Biochemist: Which surface of the target does this antibody Fv cover? The target is an ATP cone domain-containing protein from an unclassified Sphingobacterium.

Target sequence: MLVKKYSGELVPFNSDSLRHSLTRSGANNEQVEKVYTQIKEKLFDGISTRELYQLAFEALKSQRNSFAARYSLKKHFVN

Starting design: VH: QVQLQQSGAELVKPGASVKLSCKASGYTFTRYDIYWVKQRPGQGLEWIGEIITKNGETNFNEKFKSKATLTVDKSSSTAYMQLSSLTSEDSAVYYCTRIPSKSYWGQGTLVTVSA VL: DIQMTQSPASLSVSVGETVTITCRASENIKNSVAWYQQKQGKSPQLLVYAASYLADGVPSRFSGSGSGTQYSLKINSLQSEDFGSYYCQHLKKKVKTFGGGTKLEIK

Co-folded model of the target and the binder:
């Protein structure tokens, strides 16, 4: 599977590079694999690097919003 | 089942124009750019240009910039190439293709330019 | 634009032989190269992408290698169905130039 850079270059998709970038965004190993699985389901041959970034951003946001919502509910019940 | 179905053979006179079609099926048309390739009889492959199906932007081999015009109709999932000011040098098979790690090519359209 | 110089232009070989076809790029293309097979009267089919990745369904007797400006397609133990024309193409820039082709003929 290839990814299209803005330059027009087509390069192989590198799953380890994607996982590394997700880890640098602050995700732990469990979060990285969940986000990666979501991204992988939406990948297609020739996907642009811009679209790949958008998928990664939306997947990270989905994980954080879910965790934040559950944490808030638990805190209210305790208080 | 990804398929690129090209229009039928053309017999045209020098100086005329011709418009070739490439109808895509079996996938989301706007996710993949369409490339056009020329092959003269007994000769190799020449990359003509591409159209970014999502927004209609094009990139051309310099050799073909004034010869070819690329367009798309998203509603019919069809890419088009118009060749203008035809000469005998334009007699060739023309392919459309979608990229790149899974190879899908149209069957080719023969264009014959004859007086 | 990047030029791709492919050699040889033609090659006459027997079934069972090993064949190597080469492409030289006019600049470093960082493995952004594909190889295609075209049989007489047919559309081209992808064999190799990213210099060394085999396309789906391509027999393991085909292999790609190289780096920088020099790339090769190798066919081990040639089969009768392998005769035809072979092309390299760079995928490094927006304009994606082909090599001149190699016609592989039966001896």
């Amino acid at each position: 599977m290839l990814v299209k850079k803005y330059s027009g270059e087509l390069v192989p998709f590198n799953s380890d590079s994607l996982r590394h970038s997700l880890t640098r965004s602050g995700a732990n190993n469990e979060q990285v694999e969940k986000v990666y699985t979501q991204i992988k389901e939406k990948l297609f041959d020739g996907i642009s690097t811009r679209e790949l970034y958008q998928l990664a951003f939306e997947a990270l946001k989905s994980q954080r919003n879910s965790f934040a919502a559950r944490y808030s509910l638990k805190k209210h019940f305790v208080n | 089942q990804v398929q690129l179905q090209q229009s039928g053979a053309e017999l045209v006179k020098p100086g005329a124009s011709v418009k070739l079609s490439c109808k895509a099926s079996g996938y989301t048309f706007t996710r993949y750019d369409i490339y056009w390739v020329k092959q003269r009889p007994g000769q190799g492959l020449e990359w003509i240009g591409e159209i970014i199906t999502k927004n209609g932007e094009t990139n051309f081999n310099e050799k073909f910039k004034s010869k070819a015009t690329l367009t798309v109709d998203k509603s019919s999932s069809t890419a088009y190439m118009q060749l203008s000011s035809l000469t005998s040098e334009d007699s060739a098979v023309y392919y459309c293709t979608r990229i790149p790690s899974k190879s899908y090519w149209g069957q080719g359209t023969l264009v014959t330019v004859s007086a | 634009d990047i030029q791709m110089t492919q050699s040889p232009a033609s090659l006459s070989v027997s079934v069972g032989e090993t064949v190597t076809i080469t492409c030289r790029a006019s600049e470093n293309i960082k493995n952004s190269v594909a190889w295609y097979q075209q049989k007489q009267g047919k559309s081209p089919q992808l064999l190799v992408y990213a210099a060394s990745y085999l396309a789906d369904g391509v027999p393991s007797r085909f292999s790609g290698s190289g780096s920088g400006t020099q790339y090769s397609l190798k066919i081990n133990s040639l089969q009768s169905e392998d005769f035809g024309s072979y092309y390299c193409q760079h995928l490094k820039k927006k304009v994606k130039t082909f090599g001149g082709g190699t016609k592989l003929e039966i001896k």

Structural biologist: It covers the N-terminal strands, the turn between them and a neighbouring loop around Phe44 and Asp45. Every structure and effect on binding here is computed, not measured. Binder residues carry HC or LC, for heavy or light chain, and unlabelled residues are the target's. Numbering is sequential along each chain.

Biochemist: What does LC L91F do?

Structural biologist: This mutant is expected to be a weaker binder, so the starting design remains our baseline. LC Leu91 rests against Leu10, and their backbones share a hydrogen bond. With phenylalanine, the complex cannot be placed reliably, leaving the cause unclear.

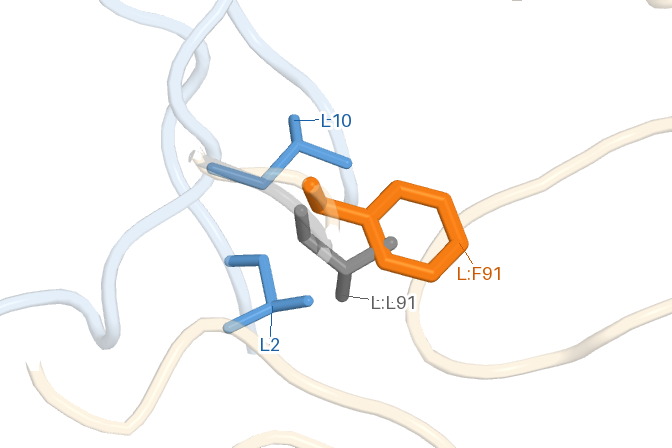
LC L91F beside target Leu2 and Leu10, with the old side chain gray, the new one orange and target residues blue. Only one of the repeated predictions is pictured each time, with dashes for its possible hydrogen bonds; the text counts only contacts that most of the models share.

Biochemist: How about HC Y35F and S101N with LC L91K?

Structural biologist: A much weaker binder is expected, and the baseline stays. HC Ser101 normally touches Leu2 and hydrogen-bonds to Asp45 through both backbone and side chain, while HC Tyr35 only grazes Lys4 and Leu10. The mutant has no dependable binding geometry. Disturbing the serine or putting a charge against Leu10 could each be costly.

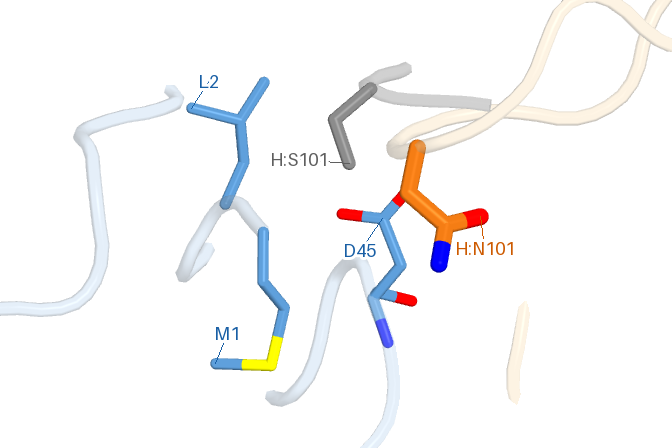
HC S101N, laid onto the earlier design's pose, near target Met1, Leu2 and Asp45.

Biochemist: And HC P100T with LC S32T and K96R?

Structural biologist: That is expected to be a stronger binder, and it becomes the baseline. HC Pro100 lies against Leu2 and Leu10, whereas threonine meets Asp45 and Gly46, hydrogen-bonding to the aspartate. LC Thr32 trades serine's hydrogen bond to Glu9 for packing. LC Arg96 keeps lysine's Leu10 contact and bond to the Gly8 backbone, though it approaches the similarly charged Lys4. Together they apparently outweigh the loss of HC Tyr32's packing and of LC Tyr49's bond to Met1.

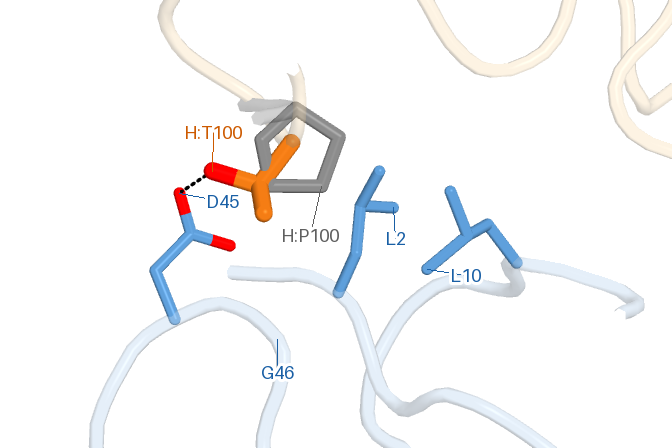
HC P100T with target Leu2, Leu10, Asp45 and Gly46.

Biochemist: What comes of HC Y35D and S101T plus LC A50Q?

Structural biologist: The mutant is expected to be a far weaker binder and is dropped. In the baseline, LC Ala50 sits against Pro12 and HC Tyr35 skims Leu10. Glutamine might crowd the proline, or threonine's extra methyl might upset the Asp45 bonds, but no trustworthy arrangement emerges to check.

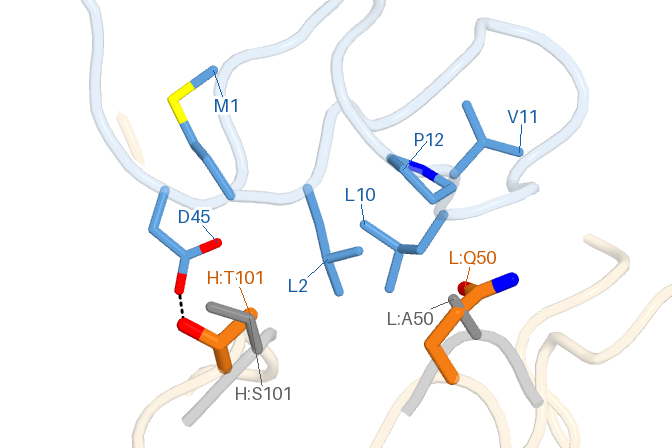
HC S101T and LC A50Q with target Leu2, Pro12, Asp45 and neighbours.

Biochemist: What about HC Y35H and S101K with LC R96S?

Structural biologist: Here too a much weaker binder is expected, so nothing carries forward. The changes remove side chains that bond to Asp45 and the Gly8 backbone. Either loss could matter, although the mutant's placement is too uncertain to say.

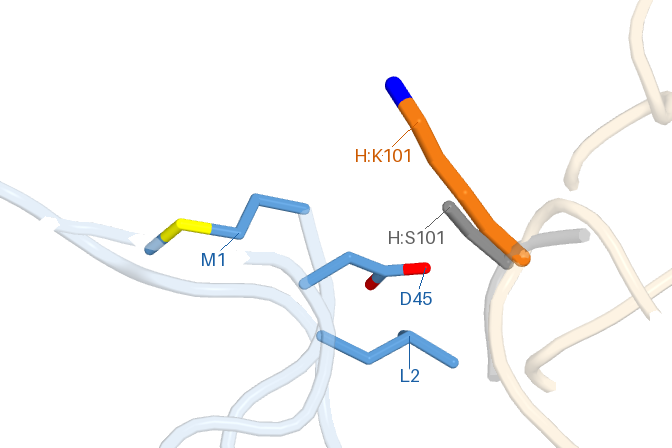
HC S101K near target Met1, Leu2 and Asp45.

Biochemist: How do LC T32A, K94Y and R96K fare?

Structural biologist: They are expected to make a weaker binder, leaving the baseline in place. LC Tyr94 keeps the Ser7 contact, adds Gly8 and bonds to the Tyr6 backbone. LC Lys96 still reaches Gly8 and Leu10, and HC Tyr32 gains a bond to the Asp45 backbone. But LC Ala32 hardly reaches Glu9, and that lost packing may offset the gains.

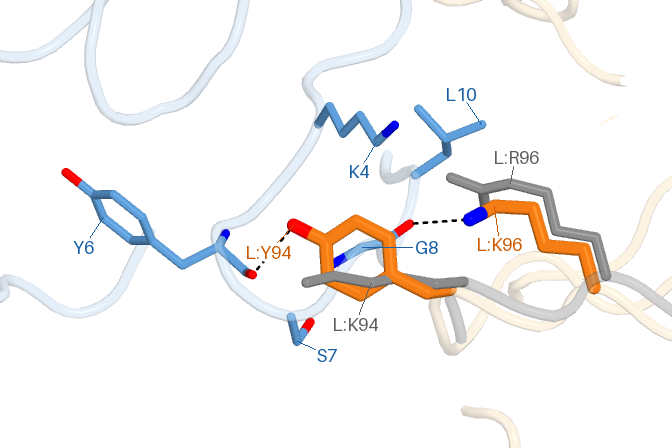
LC K94Y and R96K with target Lys4, Tyr6, Ser7, Gly8 and Leu10.

Biochemist: And HC S101Y alone?

Structural biologist: It is expected to be a far weaker binder and is set aside. No convincing complex forms in the prediction. Because this change stands alone, it points directly to the serine's importance: an aromatic ring probably cannot fit beside Leu2 while preserving the bonds to Asp45.

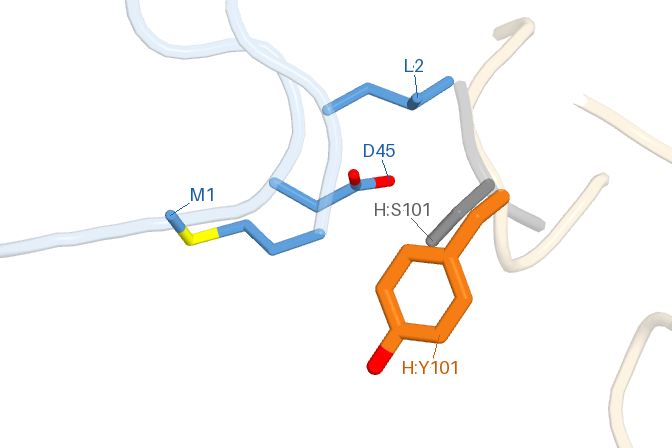
HC S101Y beside target Met1, Leu2 and Asp45.

Biochemist: What happens with HC Y32L?

Structural biologist: A stronger binder is expected, so leucine joins the baseline. The tyrosine only brushes Phe44 and Asp45, while leucine settles against Gly46. Elsewhere, HC Tyr35 gains a hydrogen bond to Lys4 and HC Ile99 meets Leu10. The smaller side chain may let the heavy chain seat more closely.

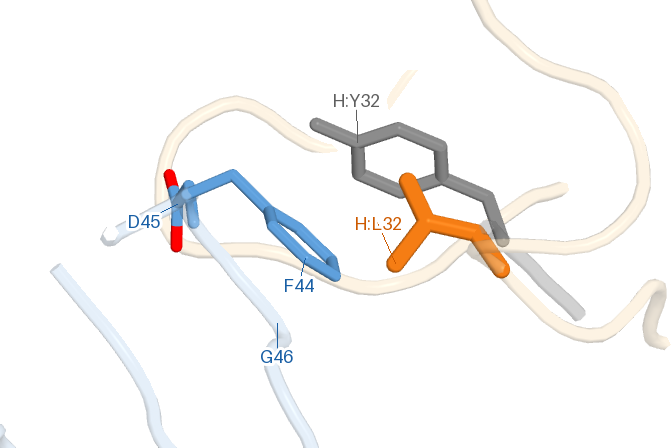
HC Y32L with target Phe44, Asp45 and Gly46.

Biochemist: And HC R31L and S101A with LC K94L?

Structural biologist: This mutant is expected to be a much weaker binder and is not kept. HC Leu31 preserves the Phe44 contact, and LC Leu94 touches Gly8 instead of Ser7. HC Ala101 nestles against Met1 and Leu2 and retains the backbone bond to Asp45, but lacks serine's hydroxyl. That missing side-chain bond is a plausible cause, even though HC Lys102 adds a backbone bond to Asp45.

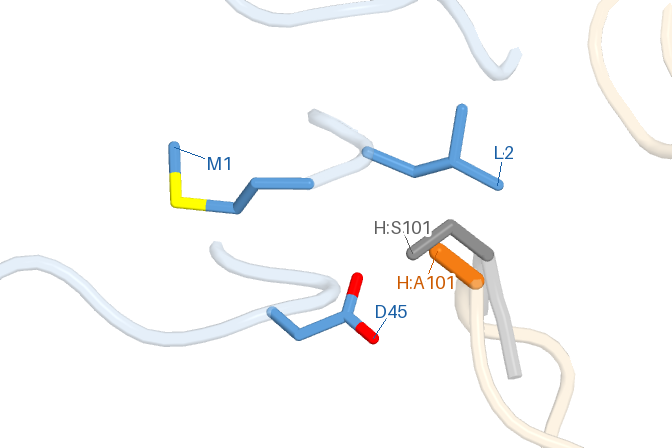
HC S101A with target Met1, Leu2 and Asp45.

Biochemist: What does LC K93S do?

Structural biologist: Binding is expected to be about the same, and the baseline keeps lysine. Both side chains merely skim the turn at Ser7 and Gly8, so there seems little to gain or lose.

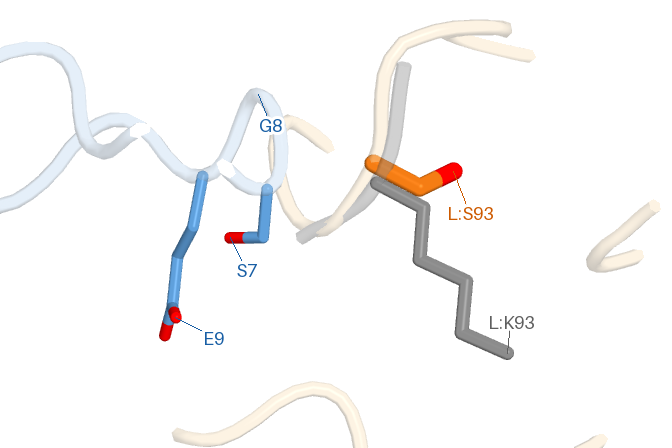
LC K93S near target Ser7, Gly8 and Glu9.

Biochemist: And LC K30R?

Structural biologist: It is expected to be a comparable binder, so the baseline holds. Lysine scarcely contacts Glu9, whereas arginine forms a salt bridge with it. However, LC Lys92 loses its own bridge to Glu9, and the arginine nears the positive Lys5. The glutamate appears simply to swap partners.

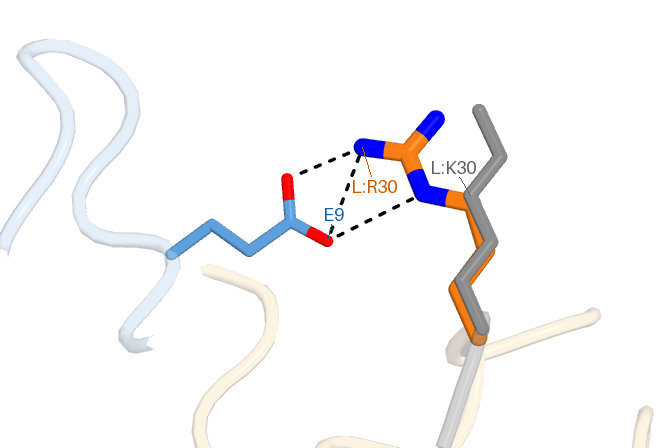
LC K30R beside target Glu9.

Biochemist: How about HC Y27F with LC S52N and L91F?

Structural biologist: Together they are expected to give a stronger binder, and all three enter the baseline. LC Phe91 keeps leucine's packing and backbone bond with Leu10, while the other two positions make no consistent target contact before or after. HC Arg98 gains a bond to the Asp45 backbone, but the contacts that accompany HC Y32L disappear. These shifts do not explain the gain. Since LC L91F alone is unfavorable in the starting design, its effect may depend on context.

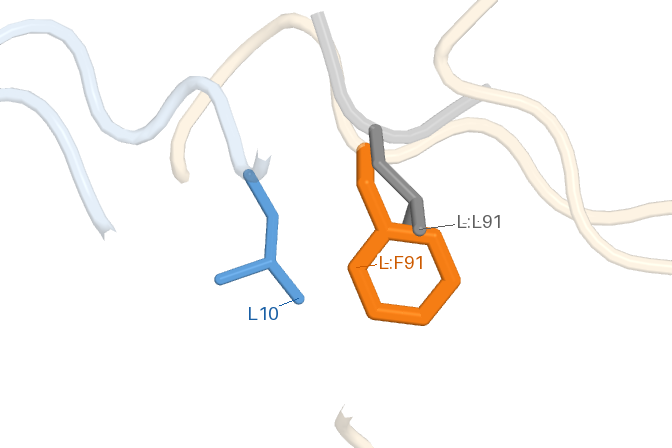
LC L91F beside target Leu10.

Biochemist: What follows from LC T32K?

Structural biologist: A far weaker binder is expected, so threonine stays. Lysine still lies against Glu9 but forms no salt bridge, and LC Lys92 loses its bridge there. LC Ala50 and LC Tyr53 both leave Pro12, although LC Lys94 gains a backbone bond with Ser7. The long side chain may push the light chain out of position.

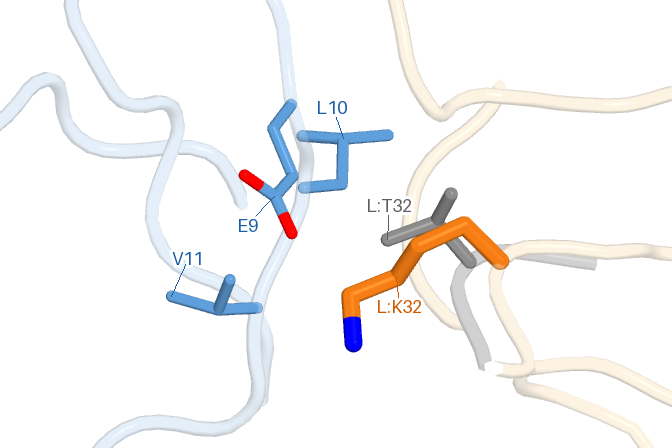
LC T32K with target Glu9, Leu10 and Val11.

Biochemist: And HC R31F and T100D with LC Y49V?

Structural biologist: That mutant is expected to be a much weaker binder and is discarded. The baseline residues contact Phe44, Asp45 and Leu2, respectively, but their replacements cannot be located with confidence. Aspartate could repel Asp45 where threonine bonds to it, and valine may fall short of Leu2.

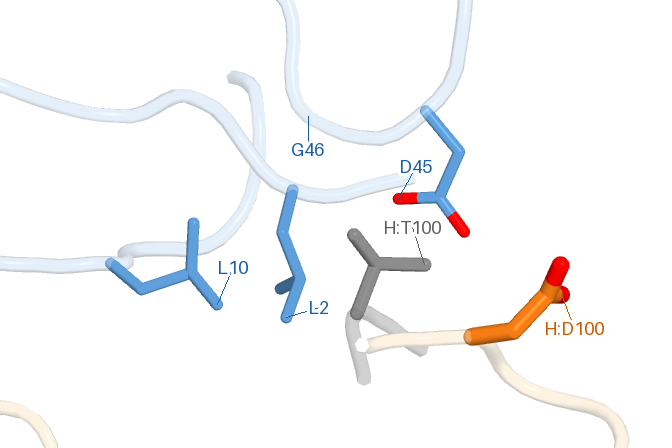
HC T100D, laid onto the earlier design's pose, with target Leu2, Leu10, Asp45 and Gly46.

Biochemist: What about HC G56D and T100G with LC R96K?

Structural biologist: It is expected to be a weaker binder, so the baseline stands. HC position 56 has no lasting target contact either way. LC Lys96 keeps the Gly8 bond, avoids Lys4 and touches Leu10, as HC Ile99 now does. HC Gly100, however, gives up threonine's hydrogen bond and packing with Asp45, which may be the greater effect.

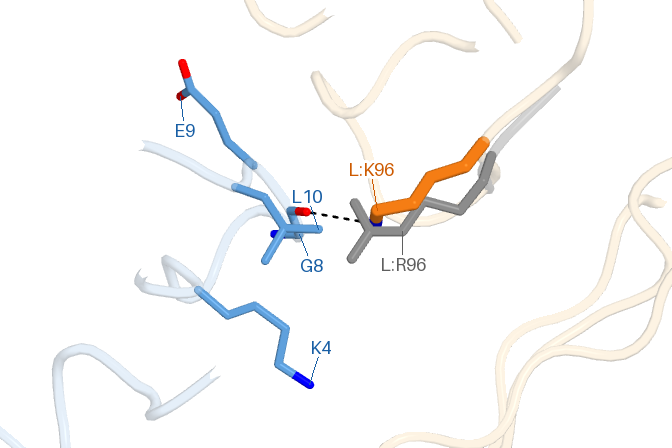
LC R96K with target Lys4, Gly8, Glu9 and Leu10.

Biochemist: Which design comes out best overall?

Structural biologist: The one carrying HC Y27F, Y32L and P100T with LC S32T, S52N, L91F and K96R. It is expected to be a far stronger binder than the start, with moderate confidence in its predicted interface.

Final design: VH: QVQLQQSGAELVKPGASVKLSCKASGFTFTRLDIYWVKQRPGQGLEWIGEIITKNGETNFNEKFKSKATLTVDKSSSTAYMQLSSLTSEDSAVYYCTRITSKSYWGQGTLVTVSA VL: DIQMTQSPASLSVSVGETVTITCRASENIKNTVAWYQQKQGKSPQLLVYAANYLADGVPSRFSGSGSGTQYSLKINSLQSEDFGSYYCQHFKKKVRTFGGGTKLEIK

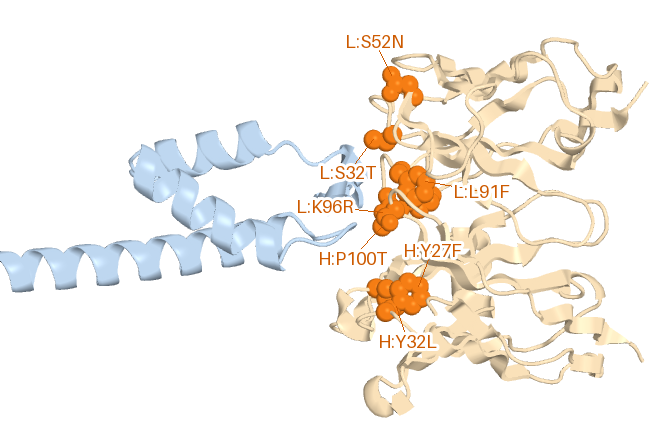
The final complex, with the target pale blue, the binder pale orange and side chains that differ from the start as orange spheres.

Biochemist: So what does this target want from a binder?

Structural biologist: The predictions favor small hydroxyl side chains facing Asp45, above all HC Ser101 and probably HC Thr100, with leucine rather than tyrosine at nearby HC position 32. Along the strand, they favor a hydrophobic residue at LC position 91, backbone-bonded to Leu10, and compact LC Thr32 beside Glu9. LC Arg96 bonds to Gly8, though its contribution is never isolated.

Around these, the best model pairs HC Asp33 and HC Glu50 with Lys4, and LC Lys92 with Glu9. LC Tyr49 covers Leu2, LC Ala50 and LC Tyr53 cover Pro12, and HC Arg31 meets Phe44. The predictions argue against replacing HC Ser101, putting lysine at LC position 32 or, less certainly, setting an acid against Asp45. A new salt bridge appears to offer little when it displaces an existing one.